Scientist: Which surface does the binder cover? The target is phosphoribosyl-ATP pyrophosphatase from Spirochaetales, and the binder is a 93-residue minibinder.

Target: MRDGLTLPLVVENRDGDILFALLINEKGYRKSIENNELWIINPDTGRLLPYDGEGVYISIEGHGTWYSAVLDLDKNSDNKESQADKIEVESPEILTHLYNVIHQRKIDMPEGSYTTHLFEKGLEKIKKKTGEEAIELILAEEREEIIYESADLIYHMMVLLEEHGINIEEVLAELKRREG

Starting design: QDIIEALIEAIESLLEALEEAAKKHGFDTELLGMVKKLFEEALPPGYPKEDIRELRRKLREMRADTPEAREYARLLKAVAALIKLLLEARRKQ

Predicted structure:
Amino acid sequence: MRDGLTLPLVVENRDGDILFALLINEKGYRKSIENNELWIINPDTGRLLPYDGEGVYISIEGHGTWYSAVLDLDKNSDNKESQADKIEVESPEILTHLYNVIHQRKIDMPEGSYTTHLFEKGLEKIKKKTGEEAIELILAEEREEIIYESADLIYHMMVLLEEHGINIEEVLAELKRREG
Amino acid sequence: QDIIEALIEAIESLLEALEEAAKKHGFDTELLGMVKKLFEEALPPGYPKEDIRELRRKLREMRADTPEAREYARLLKAVAALIKLLLEARRKQ
């Protein structure tokens, strides 16, 4: 099994804000997924080692010529600047669109997708992540934090629905039936 | 092994991908030009703090209405982060 080329690894928070950049190879990508911790090429030694800085590893994704990883740095993140220009979101269509992306990822299982990683780990992992995001939403206190944790919960709910073969439109139809 | 060389090669690879994306999708190239200038300034010793601040401001103002535009913006931010790492690695030598 080849270690692969040394490529850039962009580290982001949950909101997509870029925190810093590191180096990684394909072996590091695979080890990160396998060990559920970020593995990087240490810039001082050139060796592949576990990342030992601040933040909790969430996910890693490959993009062909570069990688991205998500770390959770607690309540420190303020990402208003990266989201200041939310201009046009059509609410019902975005839910269906996001579900369709998740569905397609279940079919395609693209390398380096967090969604692929969840499906590879299976139902128990997906259930655990969904419960964790629900708790994080309950504990959130700031407006932006509540918004982000709500989105994370919705995303993981959709992965859970897909694992059960349930389309988000079935849930939306149930909500519509209760309207009134 | 050579961290500086690896960073330079990674940045050059991403800039090439950004150039192709901008050409293919007709994206405005002002930000790409600013990133290229910042990269050139990062090659010799120095710290181009005014250019870094201006780039950050422009990236914040960027609109990204399509999946392709959002990925383009994300790659621009990634290159900026790699240039910062290059500057830091240069200081250690």

Colleague: It is a patch of beta strands and their neighbouring loops. Every structure and outcome we discuss is a computational prediction, and none comes from an assay. Each mutant is made from the working design, the best binder so far, and compared with it.

Scientist: What does A10I do, in the binder's helix 1?

Colleague: The starting design has no reliable placement on the target, so A10 has no known partners. The mutant is expected to be a weaker binder. Its placement is also uncertain, leaving no contacts to explain why.

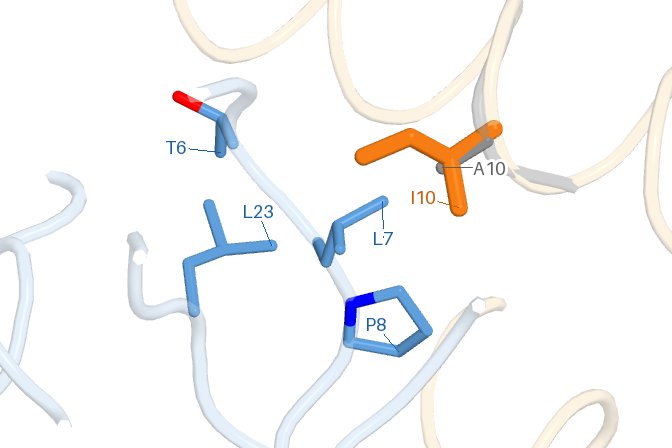
A10I near target L7 and P8, with the old side chain gray, the new one orange and target residues blue. Each close-up shows one of several predicted models, with close polar atoms joined by dashes; only those that persist from model to model count as bonds in the text.

Scientist: And L82N, in helix 4?

Colleague: The leucine's partners are likewise unknown. A weaker binder is expected, still without a dependable pose. Asparagine is polar and costly to bury, so the lost hydrophobic character may matter.

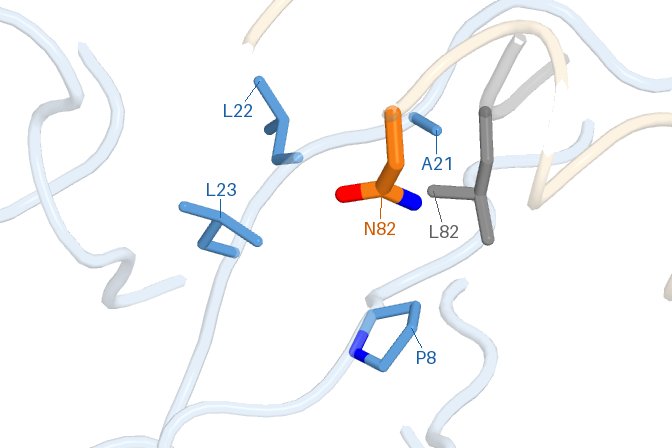
L82N with target P8, A21, L22 and L23.

Scientist: What about L85Y, a turn further along?

Colleague: Again no contacts can be assigned to the leucine. This mutant is expected to bind more weakly, and its position stays unresolved. Tyrosine's larger ring or its hydroxyl might fit poorly.

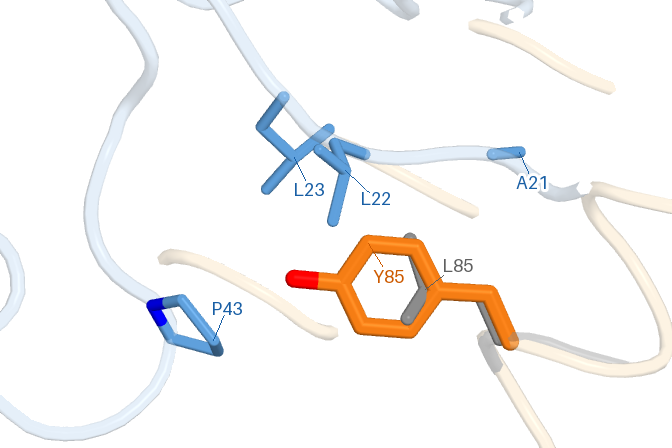
L85Y with target A21, L22, L23 and P43.

Scientist: How does A6W+R60H fare, in helices 1 and 3?

Colleague: Neither original residue has established partners. The pair is expected to make a weaker binder. With no trustworthy pose and two mutations at once, the cause remains open.

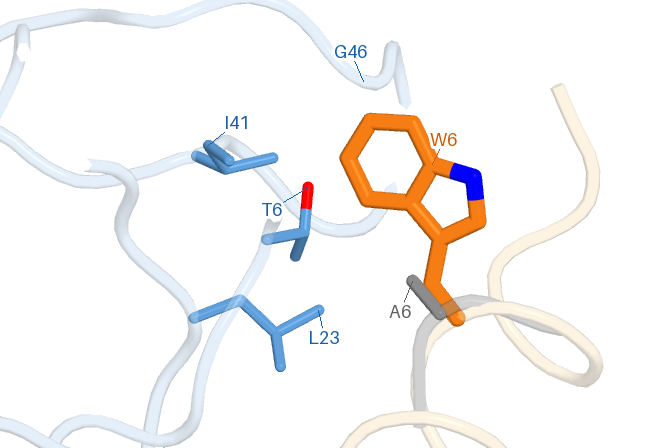
A6W with target T6, L23, I41 and G46.

Scientist: Suppose helix 4 takes A78L+A81K.

Colleague: Two alanines with unknown contacts give way to longer side chains. The expectation is a weaker binder, again with no settled placement. Either bulk or the added charge could be responsible.

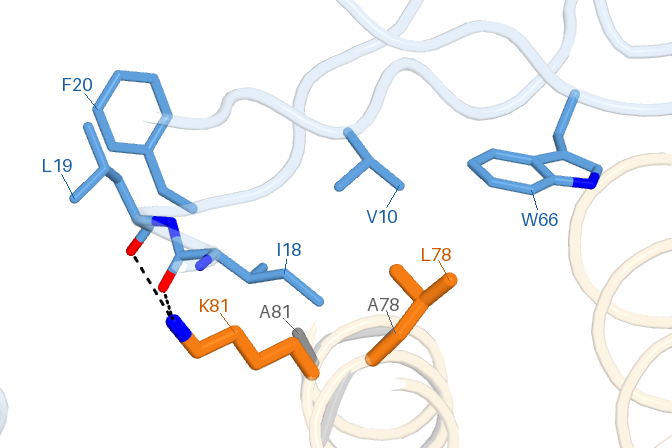
A78L+A81K with target V10, I18, F20 and W66.

Scientist: What of M62K+R74S, in a loop and helix 4 respectively?

Colleague: What the methionine and arginine touch is undetermined. This mutant is also expected to be a weaker binder, and it docks too uncertainly to implicate either mutation.

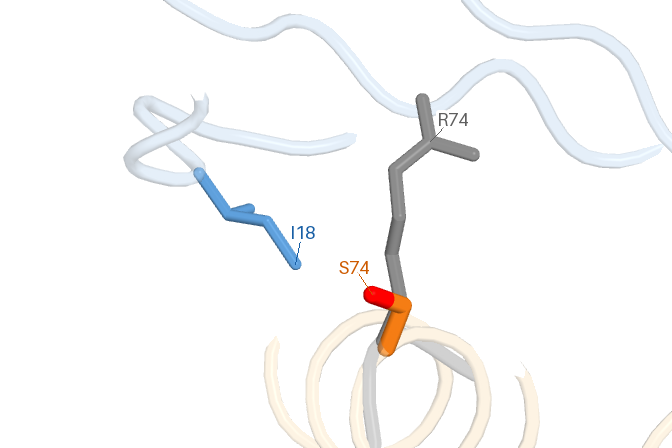
R74S with target I18.

Scientist: And A78L by itself?

Colleague: This enlarges the same helix 4 alanine, whose partners are unknown, while leaving binder A81 alone. It is expected to weaken binding. No clear pose emerges, but leucine is unfavourable even without the lysine, perhaps because space is limited.

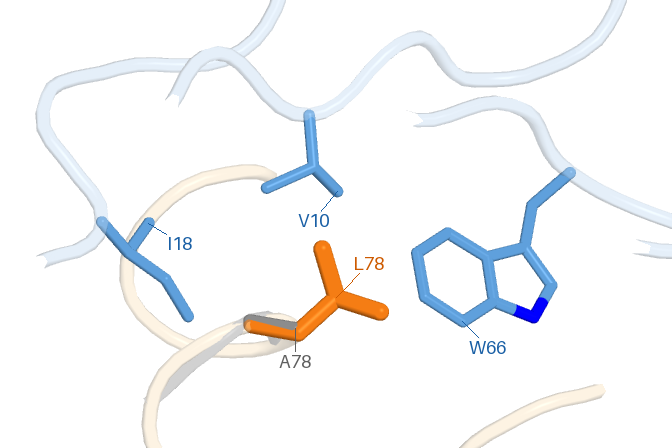
A78L with target V10, I18 and W66.

Scientist: What happens with L14I+L82I, in helices 1 and 4?

Colleague: Two leucines without assignable contacts become their isomer. The mutant is expected to be a far stronger binder and becomes the working design. It has a defined pose, with binder I14 against target W66 and binder I82 against target P8 and V10. Isoleucine is just as hydrophobic but branches closer to the backbone, which may fit this surface better or adjust how the helices pack. Neither mutation can be credited separately.

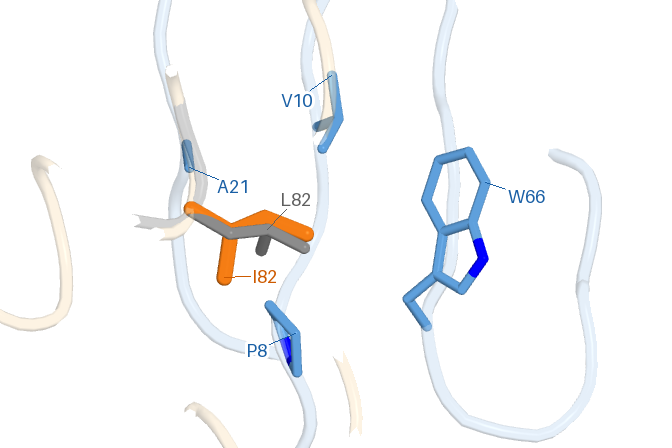
L82I with target P8, V10, A21 and W66.

Scientist: From there, what does R74N+A81S do in helix 4?

Colleague: Binder R74 forms a salt bridge with target E12 and a hydrogen bond with target S68, while binder A81 grazes target I18, F20 and A21. A weaker binder is expected. The asparagine only brushes target G16 and I18, and the serine keeps alanine's light contacts. Losing arginine's reach and charge plausibly hurts, though the serine may contribute.

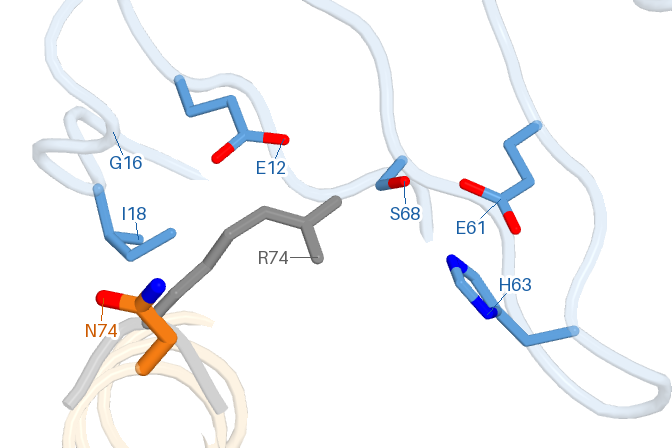
R74N with target E12, G16, I18 and S68.

Scientist: Then what about A81S alone?

Colleague: The alanine rests lightly by target I18, F20 and A21, and replacing it is expected to give a weaker binder. Serine skims those residues and target V10. Elsewhere, binder K49 gains a salt bridge to target E136, while binder K92 loses its bridge to target D44. A hydroxyl may be unwelcome among such nonpolar neighbours.

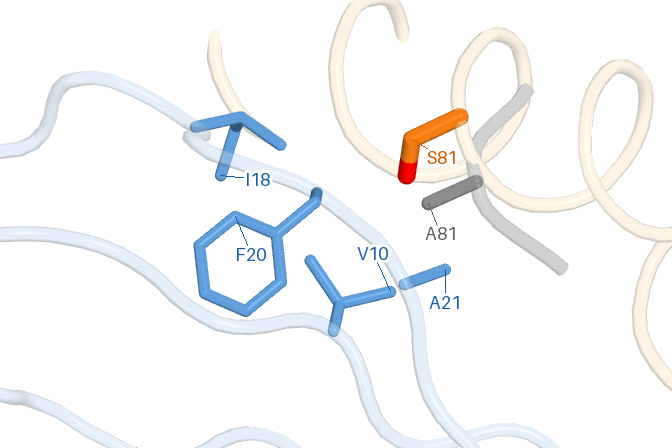
A81S with target V10, I18, F20 and A21.

Scientist: How about A6L, in helix 1?

Colleague: The alanine makes glancing contact with target T6, L7 and P8. The mutant is expected to be a weaker binder. Yet leucine packs against target L5 and L7, binder I82 gains target W66, and binder L85 gains target P8. These contacts don't explain the outcome, and they show that extra packing need not help.

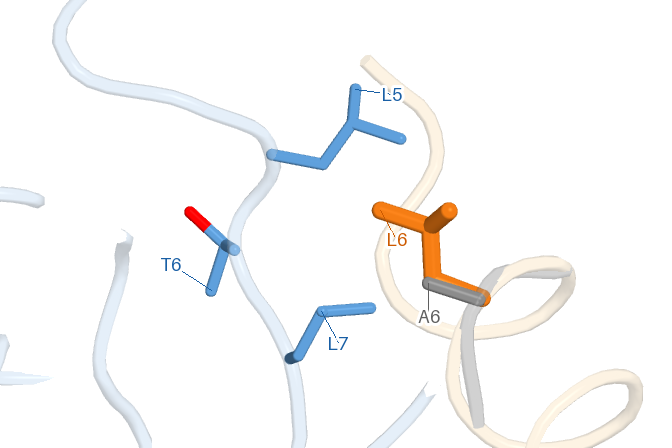
A6L with target L5, T6 and L7.

Scientist: And K49R, in a binder loop?

Colleague: The lysine has no lasting contact with the target. Binding is expected to be about the same, so the working design keeps K49. Arginine forms a salt bridge with target E133 and lies against target E136. Both are outside the main patch, where a charge pair may barely repay the cost of displacing water.

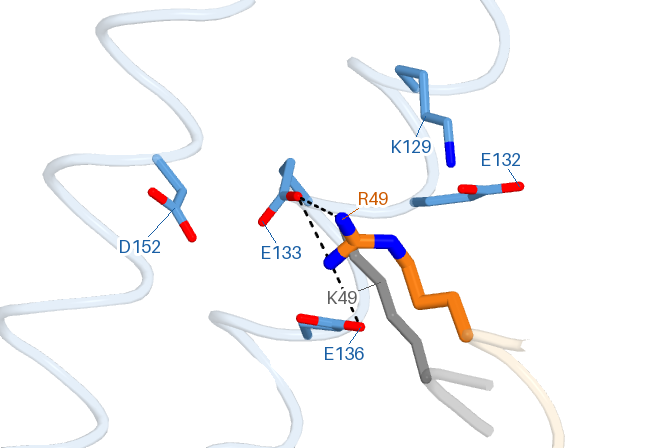
K49R with target K129, E132, E133 and E136.

Scientist: What comes of I14Y+R53Q, in helices 1 and 3?

Colleague: Binder I14 leans on target W66, and binder R53 just reaches target L139. Together the mutations are expected to make a weaker binder. Tyrosine packs against target P8 and W66 and hydrogen-bonds to the backbone of target T65, while glutamine has no steady partner. The binder shifts, separating its L7 from target P8 and its A10 from target T65. The large ring may displace helix 1, although its effect isn't isolated.

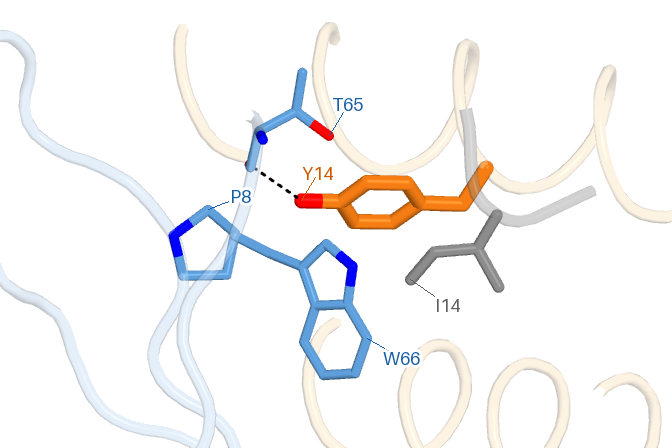
I14Y with target P8, T65 and W66.

Scientist: What does A10Q do?

Colleague: This helix 1 alanine nestles against target P8 and T65. A far weaker binder is expected, and the mutant can no longer be placed reliably. A long polar side chain probably cannot fit where a methyl group lets the two surfaces meet.

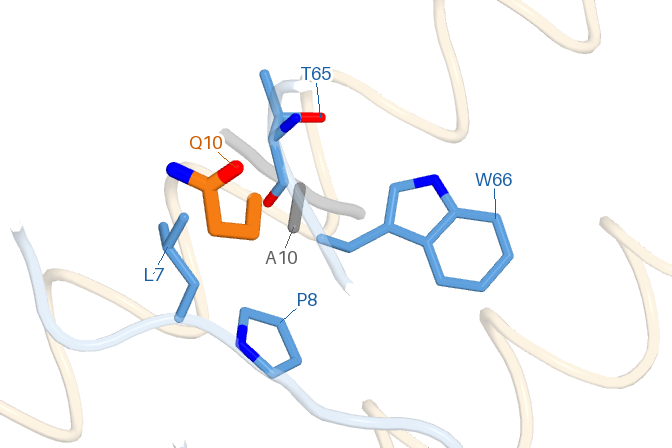
A10Q with target L7, P8, T65 and W66.

Scientist: And A10I, this time on the current working design?

Colleague: It replaces the same methyl group against target P8 and T65, and is expected to be a weaker binder. Isoleucine meets target L7 and P8 in a shifted pose. Hydrophobic bulk seems less damaging than glutamine, but every replacement here suggests that small size matters.

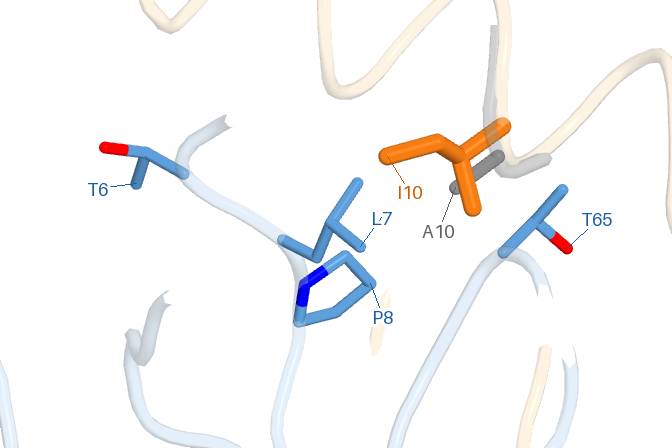
A10I with target T6, L7, P8 and T65.

Scientist: What about K92R, at the end of helix 4?

Colleague: The lysine forms a salt bridge with target D44. This mutant is expected to be a much stronger binder, so K92R joins both isoleucines in the working design. Arginine keeps the bridge and also lies against target P43, and the pose shifts. Its broad, flat guanidinium group may let it pair with the carboxylate while covering the proline ring, though the repositioning could contribute too.

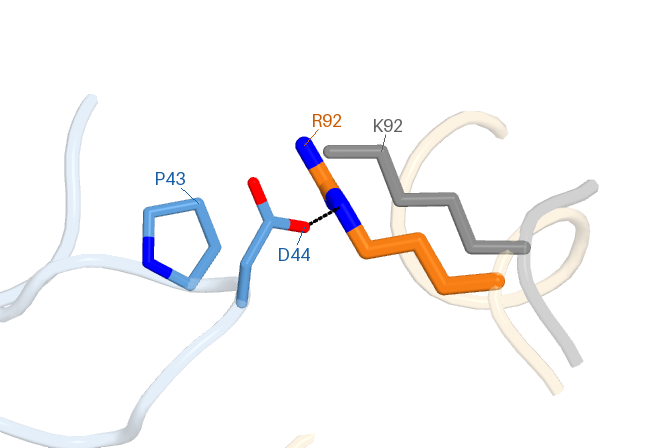
K92R with target P43 and D44.

Scientist: How does R74G+L75R fare, in the same helix?

Colleague: Binder R74 holds target E12 and S68, and binder L75 sits against target W66. The expectation is a far weaker binder. Glycine only brushes target I18, and the new arginine scarcely reaches target H63 and W66. Lost polar bonds, lost hydrophobic packing and glycine's tendency to loosen helices could all play a part.

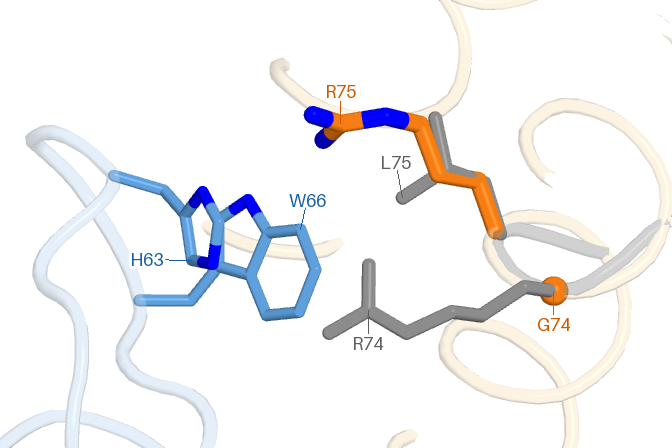
R74G+L75R with target H63 and W66.

Scientist: And R91K, also in helix 4?

Colleague: That arginine has no persistent partner on the target. The mutant is expected to be a much weaker binder. Lysine packs against target Y114 and forms a salt bridge with target D152, both outside the main patch. Those gains don't account for the outcome.

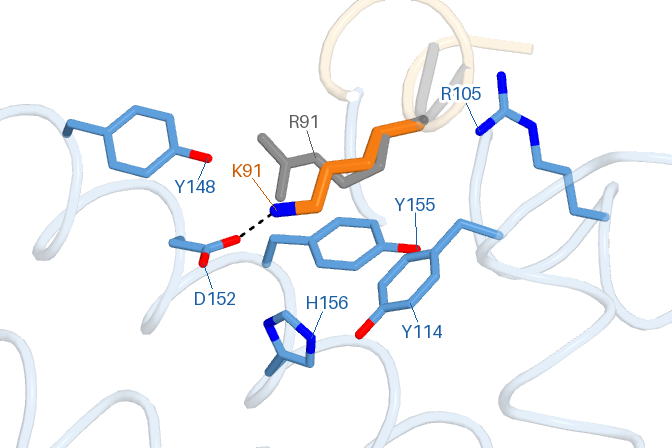
R91K with target Y114, Y148, D152 and Y155.

Scientist: Which design is best overall?

Colleague: The one carrying L14I+L82I+K92R. It is expected to be a far stronger binder than the starting design, and its interface is predicted with confidence.

Final design: QDIIEALIEAIESILEALEEAAKKHGFDTELLGMVKKLFEEALPPGYPKEDIRELRRKLREMRADTPEAREYARLLKAVAAIIKLLLEARRRQ

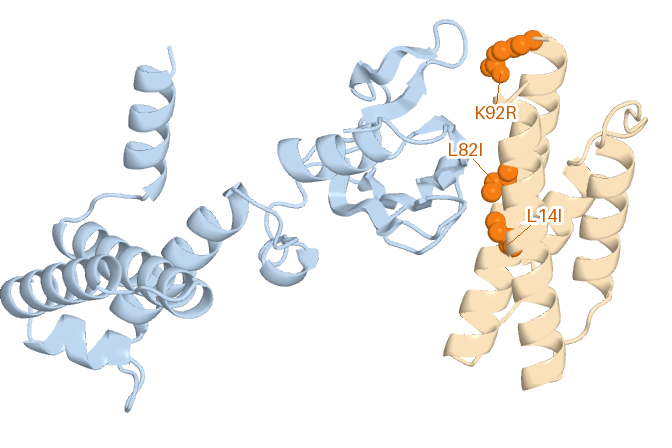
The final complex, with the target pale blue, the binder pale orange and side chains that differ from the start as orange spheres.

Scientist: So what does this target want from a binder?

Colleague: The predictions favor a closely fitting hydrophobic face built from helices 1 and 4. On helix 1, binder I3 covers target T6 and L23, binder L7 meets target P8, and binder A10 fits against target P8 and T65. Binder I14, L75 and A78 gather around target W66, with A78 also touching target V10. Binder I82 covers target P8 and V10, binder L85 spans target P8 and A21 through L23, and binder K77 lies along target I18. Isoleucines at binder positions 14 and 82 are favored as a pair.

Two arginines supply the polar anchors: binder R74 pairs with target E12 and S68, and binder R92 engages target D44 and P43.

The predictions also favor keeping alanine at binder positions 6, 10, 78 and 81, leucine at 85, and arginine at 91 despite its lack of a steady partner. They argue against adding bulk where the surfaces meet closely, putting polar groups into the hydrophobic face, or assuming that a new contact makes a better design.